A phenylalanine on a beta strand is the most distinctive residue of this site, an aromatic ring just beyond a loop that carries an aspartate and an arginine side by side. The target is a PqqD family protein from Streptomyces, or possibly one domain of it, and the binder is an antibody Fv. All structures and verdicts on binding here are computed, and none has been checked by experiment.

Target: MPLADTRRLRLVGSLHLQPGPEGTAQVVDDRTFTAAHVNTSARILLEALREPRTQEDLQAIFAKAADCSQKETVGPVARLVEELVEYGWVEEVDGEA

Starting design: VH: QVQLLESGAELARPGASVKLSCKASGYTFTDAYFQWVRQRPGQGLEWIGAIDADSGSTRYSQKFKGKATLTADTSSSTASMQLSSLASEDSAVYYCARNDILKQYWGQGTSVTVSS VL: DIQMTQSPSSLSASLGGKVTITCKANQDIYKGIAWYQHKPGKGPRLLIYYLSRLLSGISSRFSGSGSGRDYSFSISNLEPEDAATYYCLQTYTKSQTFGGGTKLEIK

Here is the predicted structure of the unmutated complex.
């Protein structure tokens, strides 16, 4: 993951999330003109990232959604964030006031 | 008006490399997403790859991994594709495209001819 | 890479008519499909992405549909400028794949 833990993350502005079956989602990108199907874990984080969030915020959100401890989400959230940044779907937001 | 200006025609020997360029004009380059496609004589379109100029992130067709290398230079508003180890099957017209939100612009195509 | 089998390879149709072109993927692509028009001497032109979304400025005479592995593209009320080669492009995976193309002639 290339982003610092204190940095806020957000969906790239060209993305649209659409519900998929069984808690999944489709990600449509109006800039790249691509679309992909994502699992429930990715959907949860992508939905949360409609607003700027730190990794710690995401850990708390994911823990609540998965009904597990926040400590258990540290690794999985970090890996998923790294993948979403690599796909170009999530970006670091510069410090906002 | 946005224009994509592709580099001029290339004649190359087998085994050589060429670098094709695609320059955008008219506004900022930093949000641009570029892709490359080719068409060999008598064949359909082949997708080569894409680059996000903001992040530098790339995607490649499996066929073109090791053949094509995509770069983008935001200071010059230029996307480039280097083709290496050229062979006769690489003779084609190569097109670049720039994507903006809900818009896509294409270059005119650059002919590459690899002598046999 | 995902294989896209596009059919027919060519077809001829009359002005004002309707044509339908199909693409079959070798795996599910979950509506991750785009349709392109390509005319000689010009760059390709994106018409439709994500199954059925028309790009800005593209006529609603063009439409896309399908699901799973099976997808269709139609042009209604054919006009002379619709003569072109049309391609599907699967955009579901990082390594995108064109179909073989369909050459449309207008009689």
């Amino acid at each position: 993951m290339p982003l610092a833990d204190t940095r806020r993350l957000r969906l790239v502005g060209s993305l649209h999330l659409q519900p998929g079956p069984e808690g999944t989602a489709q990600v449509v990108d109006d800039r790249t003109f691509t679309a992909a199907h994502v699992n429930t874990s990715a959907r949860i984080l992508l939905e949360a990232l409609r607003e700027p969030r730190t990794q710690e915020d995401l850990q708390a959100i994911f823990a609540k959604a998965a009904d597990c401890s926040q400590k258990e989400t540290v690794g999985p959230v970090a890996r998923l964030v790294e993948e979403l940044v690599e796909y170009g779907w999530v970006e670091e937001v510069d410090g906002e006031a | 008006q946005v224009q994509l200006l592709e580099s001029g025609a290339e004649l190359a020997r087998p085994g050589a490399s060429v670098k094709l360029s695609c320059k955008a004009s008219g506004y900022t380059f930093t949000d641009a997403y570029f892709q490359w496609v080719r068409q060999r004589p008598g064949q359909g379109l082949e997708w080569i790859g894409a680059i996000d100029a903001d992040s530098g992130s790339t995607r490649y067709s499996q066929k073109f991994k090791g053949k094509a290398t995509l770069t983008a230079d935001t200071s010059s508003s230029t996307a480039s594709m280097q083709l290496s180890s050229l062979a006769s099957e690489d003779s084609a017209v190569y097109y670049c495209a720039r994507n903006d939100i809900l818009k896509q612009y294409w270059g005119q195509g650059t002919s590459v001819t690899v002598s046999s | 890479d995902i294989q896209m089998t596009q059919s027919p390879s060519s077809l001829s149709a009359s002005l004002g008519g309707k044509v339908t072109i199909t693409c079959k993927a070798n795996q599910d692509i979950y509506k991750g499909i785009a349709w392109y028009q390509h005319k000689p001497g010009k760059g390709p032109r994106l018409l439709i992405y994500y199954l059925s979304r028309l790009l800005s400025g593209i006529s609603s005479r063009f439409s896309g549909s399908g699901s799973g592995r099976d997808y269709s593209f139609s042009i209604s009320n054919l006009e002379p400028e619709d003569a072109a080669t049309y391609y599907c492009l699967q955009t579901y995976t990082k390594s995108q794949t064109f179909g073989g193309g369909t050459k449309l002639e207008i009689k």

Numbering is sequential along each chain. Binder residues are marked VH or VL, and unmarked residues belong to the target.

In the starting model, the target's Phe33 lies against VH Asn99, VL Leu46, VL Tyr49 and VL Leu55. Its Asp30 meets VH Leu102, VL Tyr49 and VL Arg53, while Arg31 forms a salt bridge with VH Asp52. CDR-L3 runs along the strand from Thr34 to His37. Each mutant is made from the running best and compared with it.

## Mutant 1

What happens when VH Phe29 in CDR-H1 is changed to Asp?

Prediction: The mutant is a better predicted binder and becomes the running best. Neither side chain makes steady contact with the target, so contacts do not explain the gain. Phenylalanine here usually packs inward beneath the loop, and replacing it may alter how CDR-H1 sits.

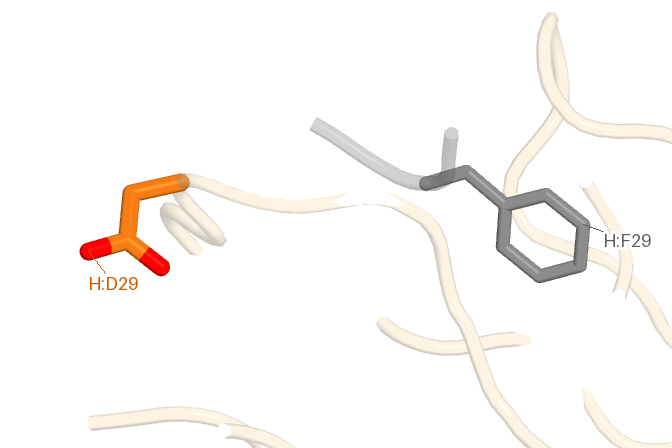
VH Phe29 to Asp, with the old side chain gray and the new one orange; target residues would be blue, but none is near enough to draw. Here and below, any dashes link polar atoms that lie close in one sampled model; a bond that most other predictions lack is treated as absent in the text.

## Mutant 2

How does the design respond to VL Tyr30 to Ser, in CDR-L1?

Prediction: It is a poorer predicted binder. Both residues hydrogen bond to the target's Gln26 through their backbone, so that bond cannot account for the difference. The tyrosine ring rests on His37 in the starting model, and serine may simply offer too little surface.

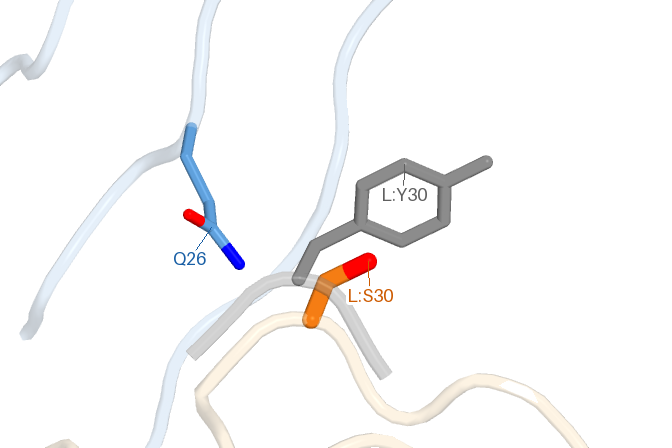
VL Tyr30 to Ser, beside target Gln26.

## Mutant 3

What does VL Lys31 to Leu do, one position further along?

Prediction: This is an about equally good predicted binder, and the mutation is not kept. Lysine and leucine both just graze Gln26, which suggests that the charge matters little. Elsewhere, VH Asp31 loses its backbone hydrogen bond to Arg31 and VL Arg53 its salt bridge with Asp30, at no evident net cost.

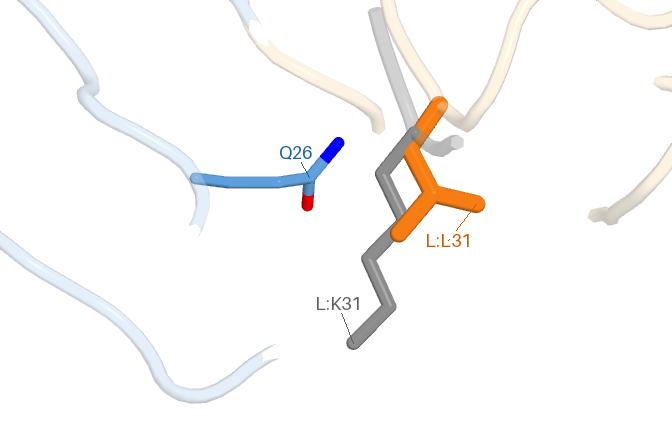
VL Lys31 to Leu, near target Gln26.

## Mutant 4

What follows from VL Thr91 to Asp, in CDR-L3?

Prediction: The result is a poorer predicted binder. Threonine packs against the target's Thr34, whereas the aspartate mutant has no reliable pose. A carboxylate is costly to shield from water, and this uncharged stretch of strand probably offers little in return.

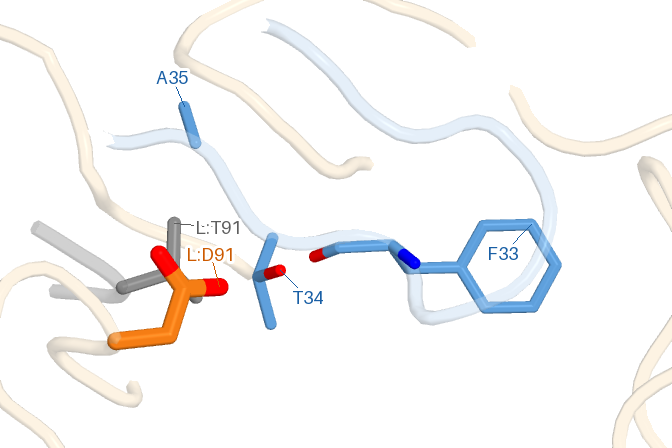
VL Thr91 to Asp, with target Phe33, Thr34 and Ala35.

## Mutant 5

How do VH Leu102 to Gln in CDR-H3 and VL Tyr49 to Arg in the framework fare together?

Prediction: They make a far poorer predicted binder. Before the change, the leucine lies against Asp30 and pairs with it backbone to backbone, while the tyrosine hydrogen bonds to Asp30 and packs on both it and Phe33. Afterwards the complex cannot be modelled with confidence. Arginine could in principle pair with Asp30, but the lost ring and nonpolar surface may matter more. Neither mutation can be blamed alone.

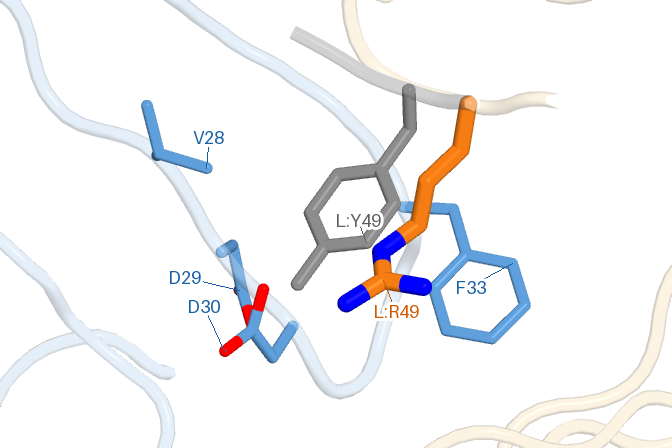
VL Tyr49 to Arg, with target Val28, Asp29, Asp30 and Phe33.

## Mutant 6

What is the effect of VH Phe34 to Tyr, in CDR-H1?

Prediction: One added hydroxyl gives a poorer predicted binder. Neither residue holds a steady target contact, so the interface offers no explanation. This position normally points into the VH core, where a polar group may fit badly.

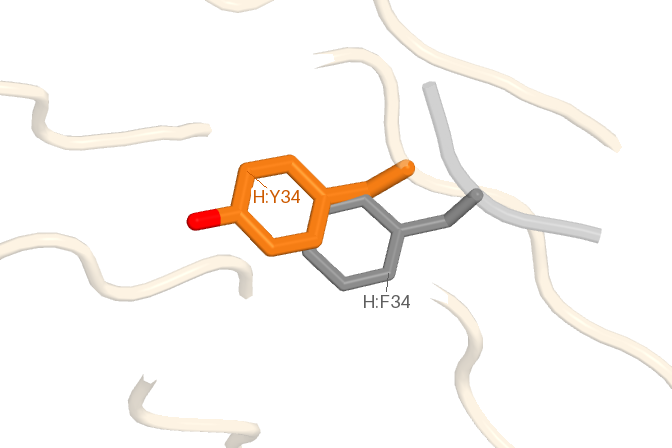
VH Phe34 to Tyr, with no target residue close enough to show.

## Mutant 7

What comes of VH Lys103 to Met, in CDR-H3?

Prediction: This mutant is a poorer predicted binder. Methionine might be expected to suit Phe33, but like lysine it only brushes the ring. Further off, VH Ser57 gains a hydrogen bond to the Glu86 backbone, VL Tyr92 packs on Ala36 and VL Lys94 on Tyr87, while VL Tyr50 loses its hydrogen bond to Gln26. These shifts give no clear cause.

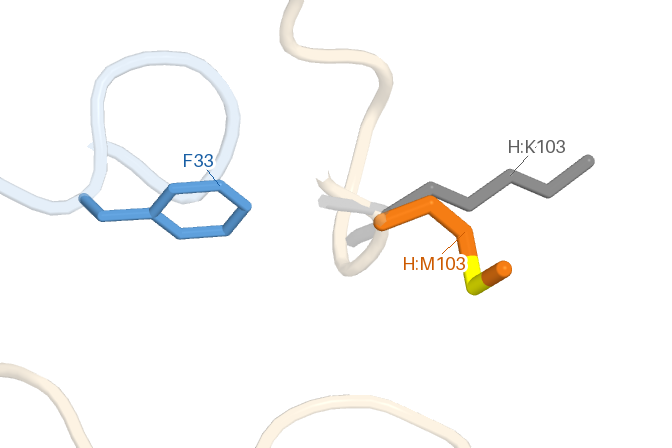
VH Lys103 to Met, near target Phe33.

## Mutant 8

What if VH Ser55 to Gly in CDR-H2 is combined with VL Leu55 to Ser in CDR-L2?

Prediction: The combination is a poorer predicted binder, and its pose is uncertain. In the running best, VH Ser55 hardly reaches Glu86, but VL Leu55 packs on Phe33. Removing a nonpolar neighbor of that ring is the likelier cause, though the two mutations are not separated.

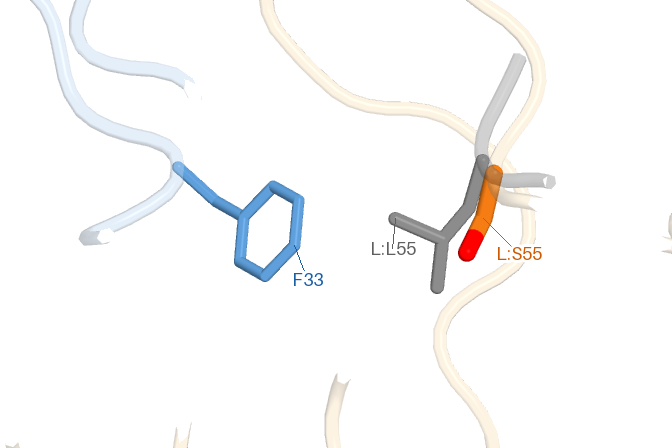
VL Leu55 to Ser, beside target Phe33.

## Mutant 9

Where do VH Ile101 to Tyr in CDR-H3 and VL Thr91 to Ile in CDR-L3 take the design?

Prediction: It remains a comparable predicted binder, and neither mutation is carried forward. The tyrosine keeps the packing on Ser14 and also reaches Asp30. The new isoleucine still lies on Thr34 and adds a backbone-to-backbone hydrogen bond with Ala35, while VH Asn99 gains a bond to the Thr32 backbone. Extra contacts need not bring a net gain.

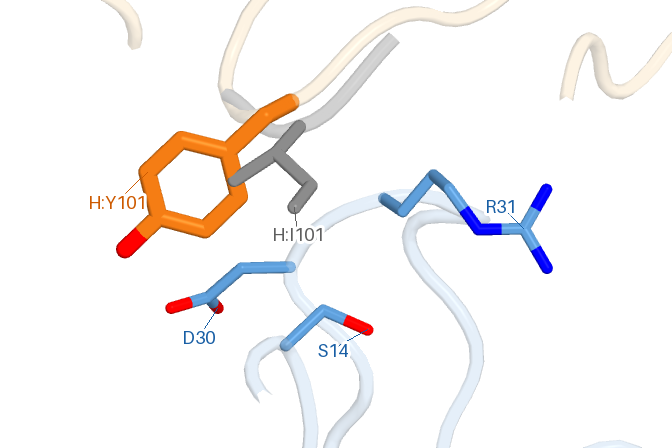
VH Ile101 to Tyr, with target Ser14, Asp30 and Arg31.

## Mutant 10

What happens with VH Asp100 to Gly, in CDR-H3?

Prediction: The design is now a better predicted binder, and this mutant takes over as the running best. Old and new residues alike only skim Asp30, Arg31 and Phe33, but VH Gln104 now packs on Phe33. Glycine may let the loop settle differently, and removing a negative charge near the target's Asp30 could also help.

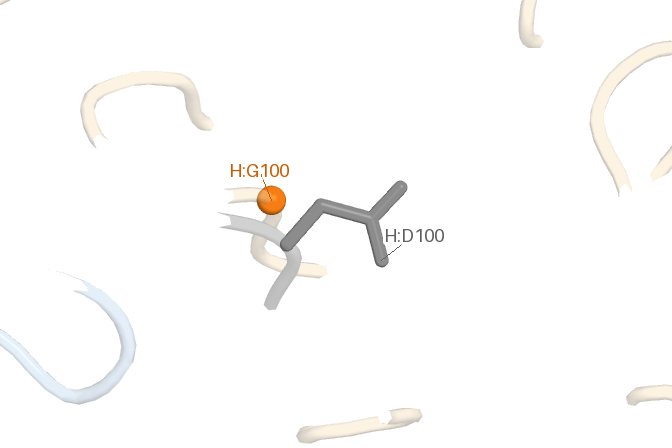
VH Asp100 to Gly, with no target residue within drawing range.

## Mutant 11

How does VH Leu102 to Val in CDR-H3 play out alongside VL Arg53 to Ser in CDR-L2?

Prediction: Together they yield a far poorer predicted binder. Valine preserves leucine's backbone bond and packing with Asp30. Serine, however, has no steady contact where arginine lay against His16. VL Tyr30 loses its bond to Gln26, and VL Tyr50 both its bond and its packing there. This hints that the long arginine steadies the VL side, but the valine may share the blame.

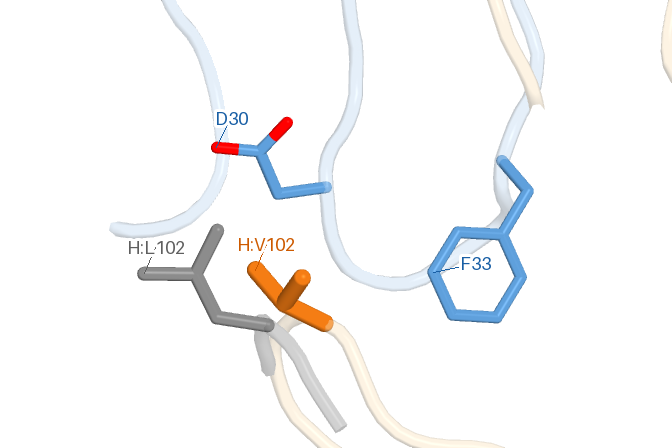
VH Leu102 to Val, with target Asp30 and Phe33.

## Mutant 12

What about VH Tyr33 to Arg in CDR-H1, paired with VL Tyr30 to Asn in CDR-L1?

Prediction: A far poorer predicted binder results, with no dependable pose. VH Tyr33 had covered Thr32, and VL Tyr30 had rested on His37 while its backbone bonded to Gln26. Both rings go at once, and the new arginine may be repelled by the target's Arg31. How the loss divides between them is unknown.

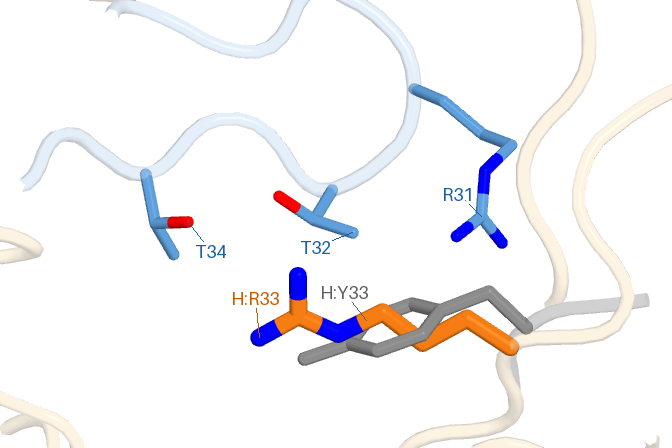
VH Tyr33 to Arg laid onto the earlier pose, with target Arg31, Thr32 and Thr34.

## Mutant 13

How does CDR-H3 respond to VH Ile101 to Asp plus VH Gln104 to Ile?

Prediction: The double mutant is a poorer predicted binder. Aspartate gives up the packing on Ser14, while the new isoleucine lies on Phe33 as glutamine did. VH Leu102 loses its hold on Asp30, and VL Tyr92 its hydrogen bond to His37. VH Tyr33 gains packing on Arg31, and VH Ser57 and VH Arg59 bond to the backbone of Glu86 and Tyr87 respectively, apparently without compensating. Repulsion between the added aspartate and Asp30 is one possible factor.

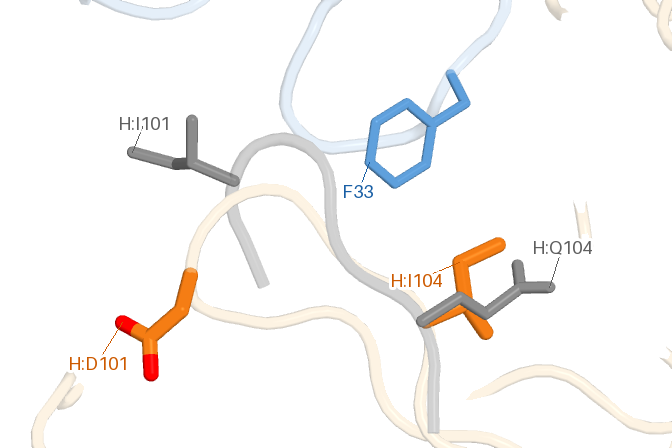
VH Ile101 to Asp and VH Gln104 to Ile, with target Phe33.

## Mutant 14

What does VL Thr91 to Ile do by itself?

Prediction: On the current running best, it gives a poorer predicted binder. Threonine here only grazes Phe33 and Thr34, whereas isoleucine packs on Thr34 and again pairs with the Ala35 backbone. Yet VH Gln104 leaves Phe33, and VL Tyr92 loses its bond to His37. The extra bulk may displace neighboring contacts, a cost not apparent in mutant 9, which differs at VH positions 100 and 101.

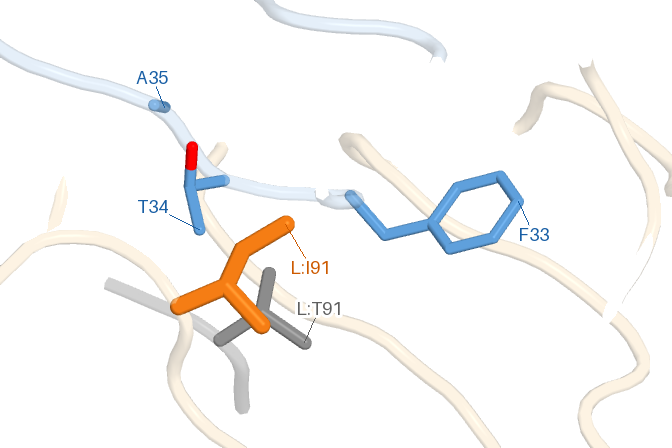
VL Thr91 to Ile, with target Phe33, Thr34 and Ala35.

## Mutant 15

And what does VH Gln104 to Ile do by itself?

Prediction: Alone, it makes a far poorer predicted binder. Glutamine packs on Phe33, but with isoleucine no trustworthy pose emerges. A side chain branched near the backbone may suit this loop less well than flexible glutamine. Why the loss is milder in mutant 13, which also carries it, is unclear.

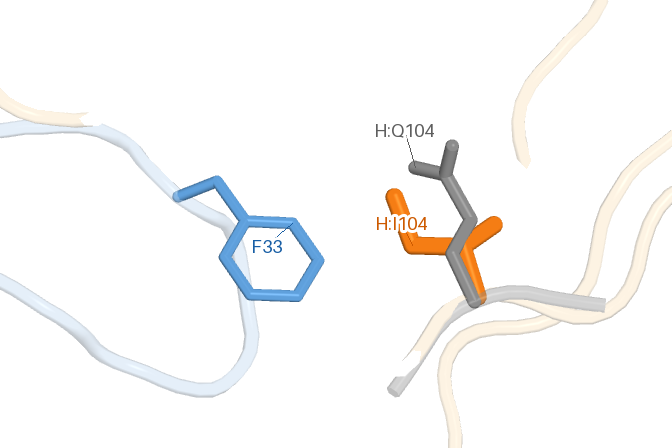
VH Gln104 to Ile laid onto the earlier pose, with target Phe33.

## Mutant 16

What results from VH Ser57 to Thr in CDR-H2 together with VL Tyr92 to Asn in CDR-L3?

Prediction: The pair makes a better predicted binder, and both mutations enter the running best. Threonine lightly touches Glu86, where serine had no steady contact. Tyrosine had packed on His37 and hydrogen bonded to it; the shorter asparagine bonds to its backbone instead, which suits an exposed strand edge.

VH Arg59 now packs on Tyr87 and bonds to its backbone, and VL Thr91 settles against Thr34. Meanwhile VL Tyr49 stops packing on Asp30, and VL Tyr50 lets go of Gln26. The credit belongs to the pair, since neither mutation is tested alone.

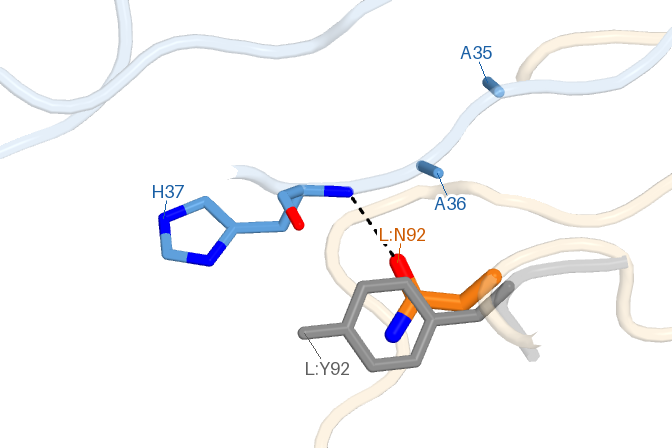
VL Tyr92 to Asn, with target Ala35, Ala36 and His37.

## Mutant 17

What changes with VL Tyr30 to Phe?

Prediction: Little does, as the mutant is a similarly good predicted binder, and the tyrosine stays. Both rings pack on His37. Read beside the serine in mutant 2, this suggests that the ring matters and its hydroxyl is dispensable.

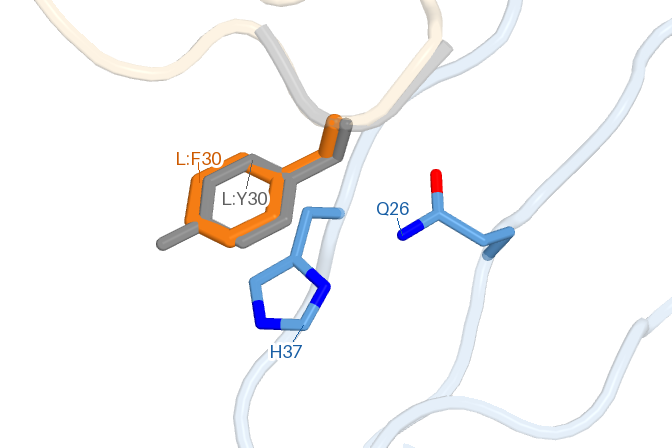
VL Tyr30 to Phe, with target Gln26 and His37.

## Mutant 18

What is the outcome of VL Gly32 to Lys, in CDR-L1?

Prediction: This is a far poorer predicted binder. Lysine packs on Ala35, which glycine scarcely reaches, and VL Tyr49 gains contact with Val28. However, VL Tyr30 comes off His37, and VH Arg59 loses its bond and packing with Tyr87. A long charged side chain probably crowds the strand and shifts the whole Fv.

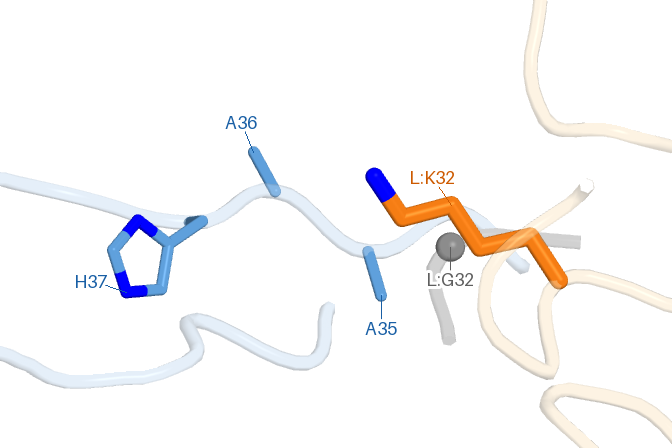
VL Gly32 to Lys, with target Ala35, Ala36 and His37.

## What this target wants

The best design overall is mutant 16, carrying VH Phe29 to Asp, VH Ser57 to Thr, VH Asp100 to Gly and VL Tyr92 to Asn. It is a far better predicted binder than the start, and its modelled interface is moderately confident.

Final design: VH: QVQLLESGAELARPGASVKLSCKASGYTDTDAYFQWVRQRPGQGLEWIGAIDADSGTTRYSQKFKGKATLTADTSSSTASMQLSSLASEDSAVYYCARNGILKQYWGQGTSVTVSS VL: DIQMTQSPSSLSASLGGKVTITCKANQDIYKGIAWYQHKPGKGPRLLIYYLSRLLSGISSRFSGSGSGRDYSFSISNLEPEDAATYYCLQTNTKSQTFGGGTKLEIK

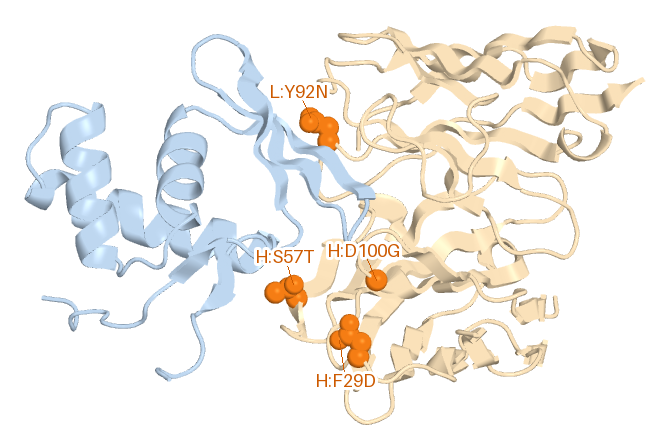
The final complex, with the target pale blue, the binder pale orange and the side chains that differ from the start as orange spheres.

The predictions favor surrounding the target's Phe33 with the nonpolar and aromatic surfaces of VL Leu46, VL Tyr49 and VL Leu55, joined by the amides of VH Asn99 and VH Gln104. On the charged loop, Asp30 takes a hydrogen bond from VL Tyr49 and a backbone pairing from VH Leu102, Arg31 pairs with VH Asp52, and Thr32 lies under VH Tyr33. VH Ile101 covers Ser14 and Arg31, next to a favored glycine at VH 100. Several of these positions are changed only in pairs or not at all, so their individual worth is uncertain.

Along the strand from Thr34 to His37, the predictions favor compact residues: glycine at VL 32, and VL Thr91 and VL Asn92 bonding to the target's backbone. An aromatic ring at VL 30 rests on His37, VL Tyr50 covers Gln18, Val28 and Ala35, and VH Arg59 and VL Lys94 lie against Tyr87.

They disfavor added bulk or charge against that strand, isoleucine at VH 104, and stripping rings or nonpolar surface from around Phe33. A new contact that displaces existing ones tends to be a poor trade.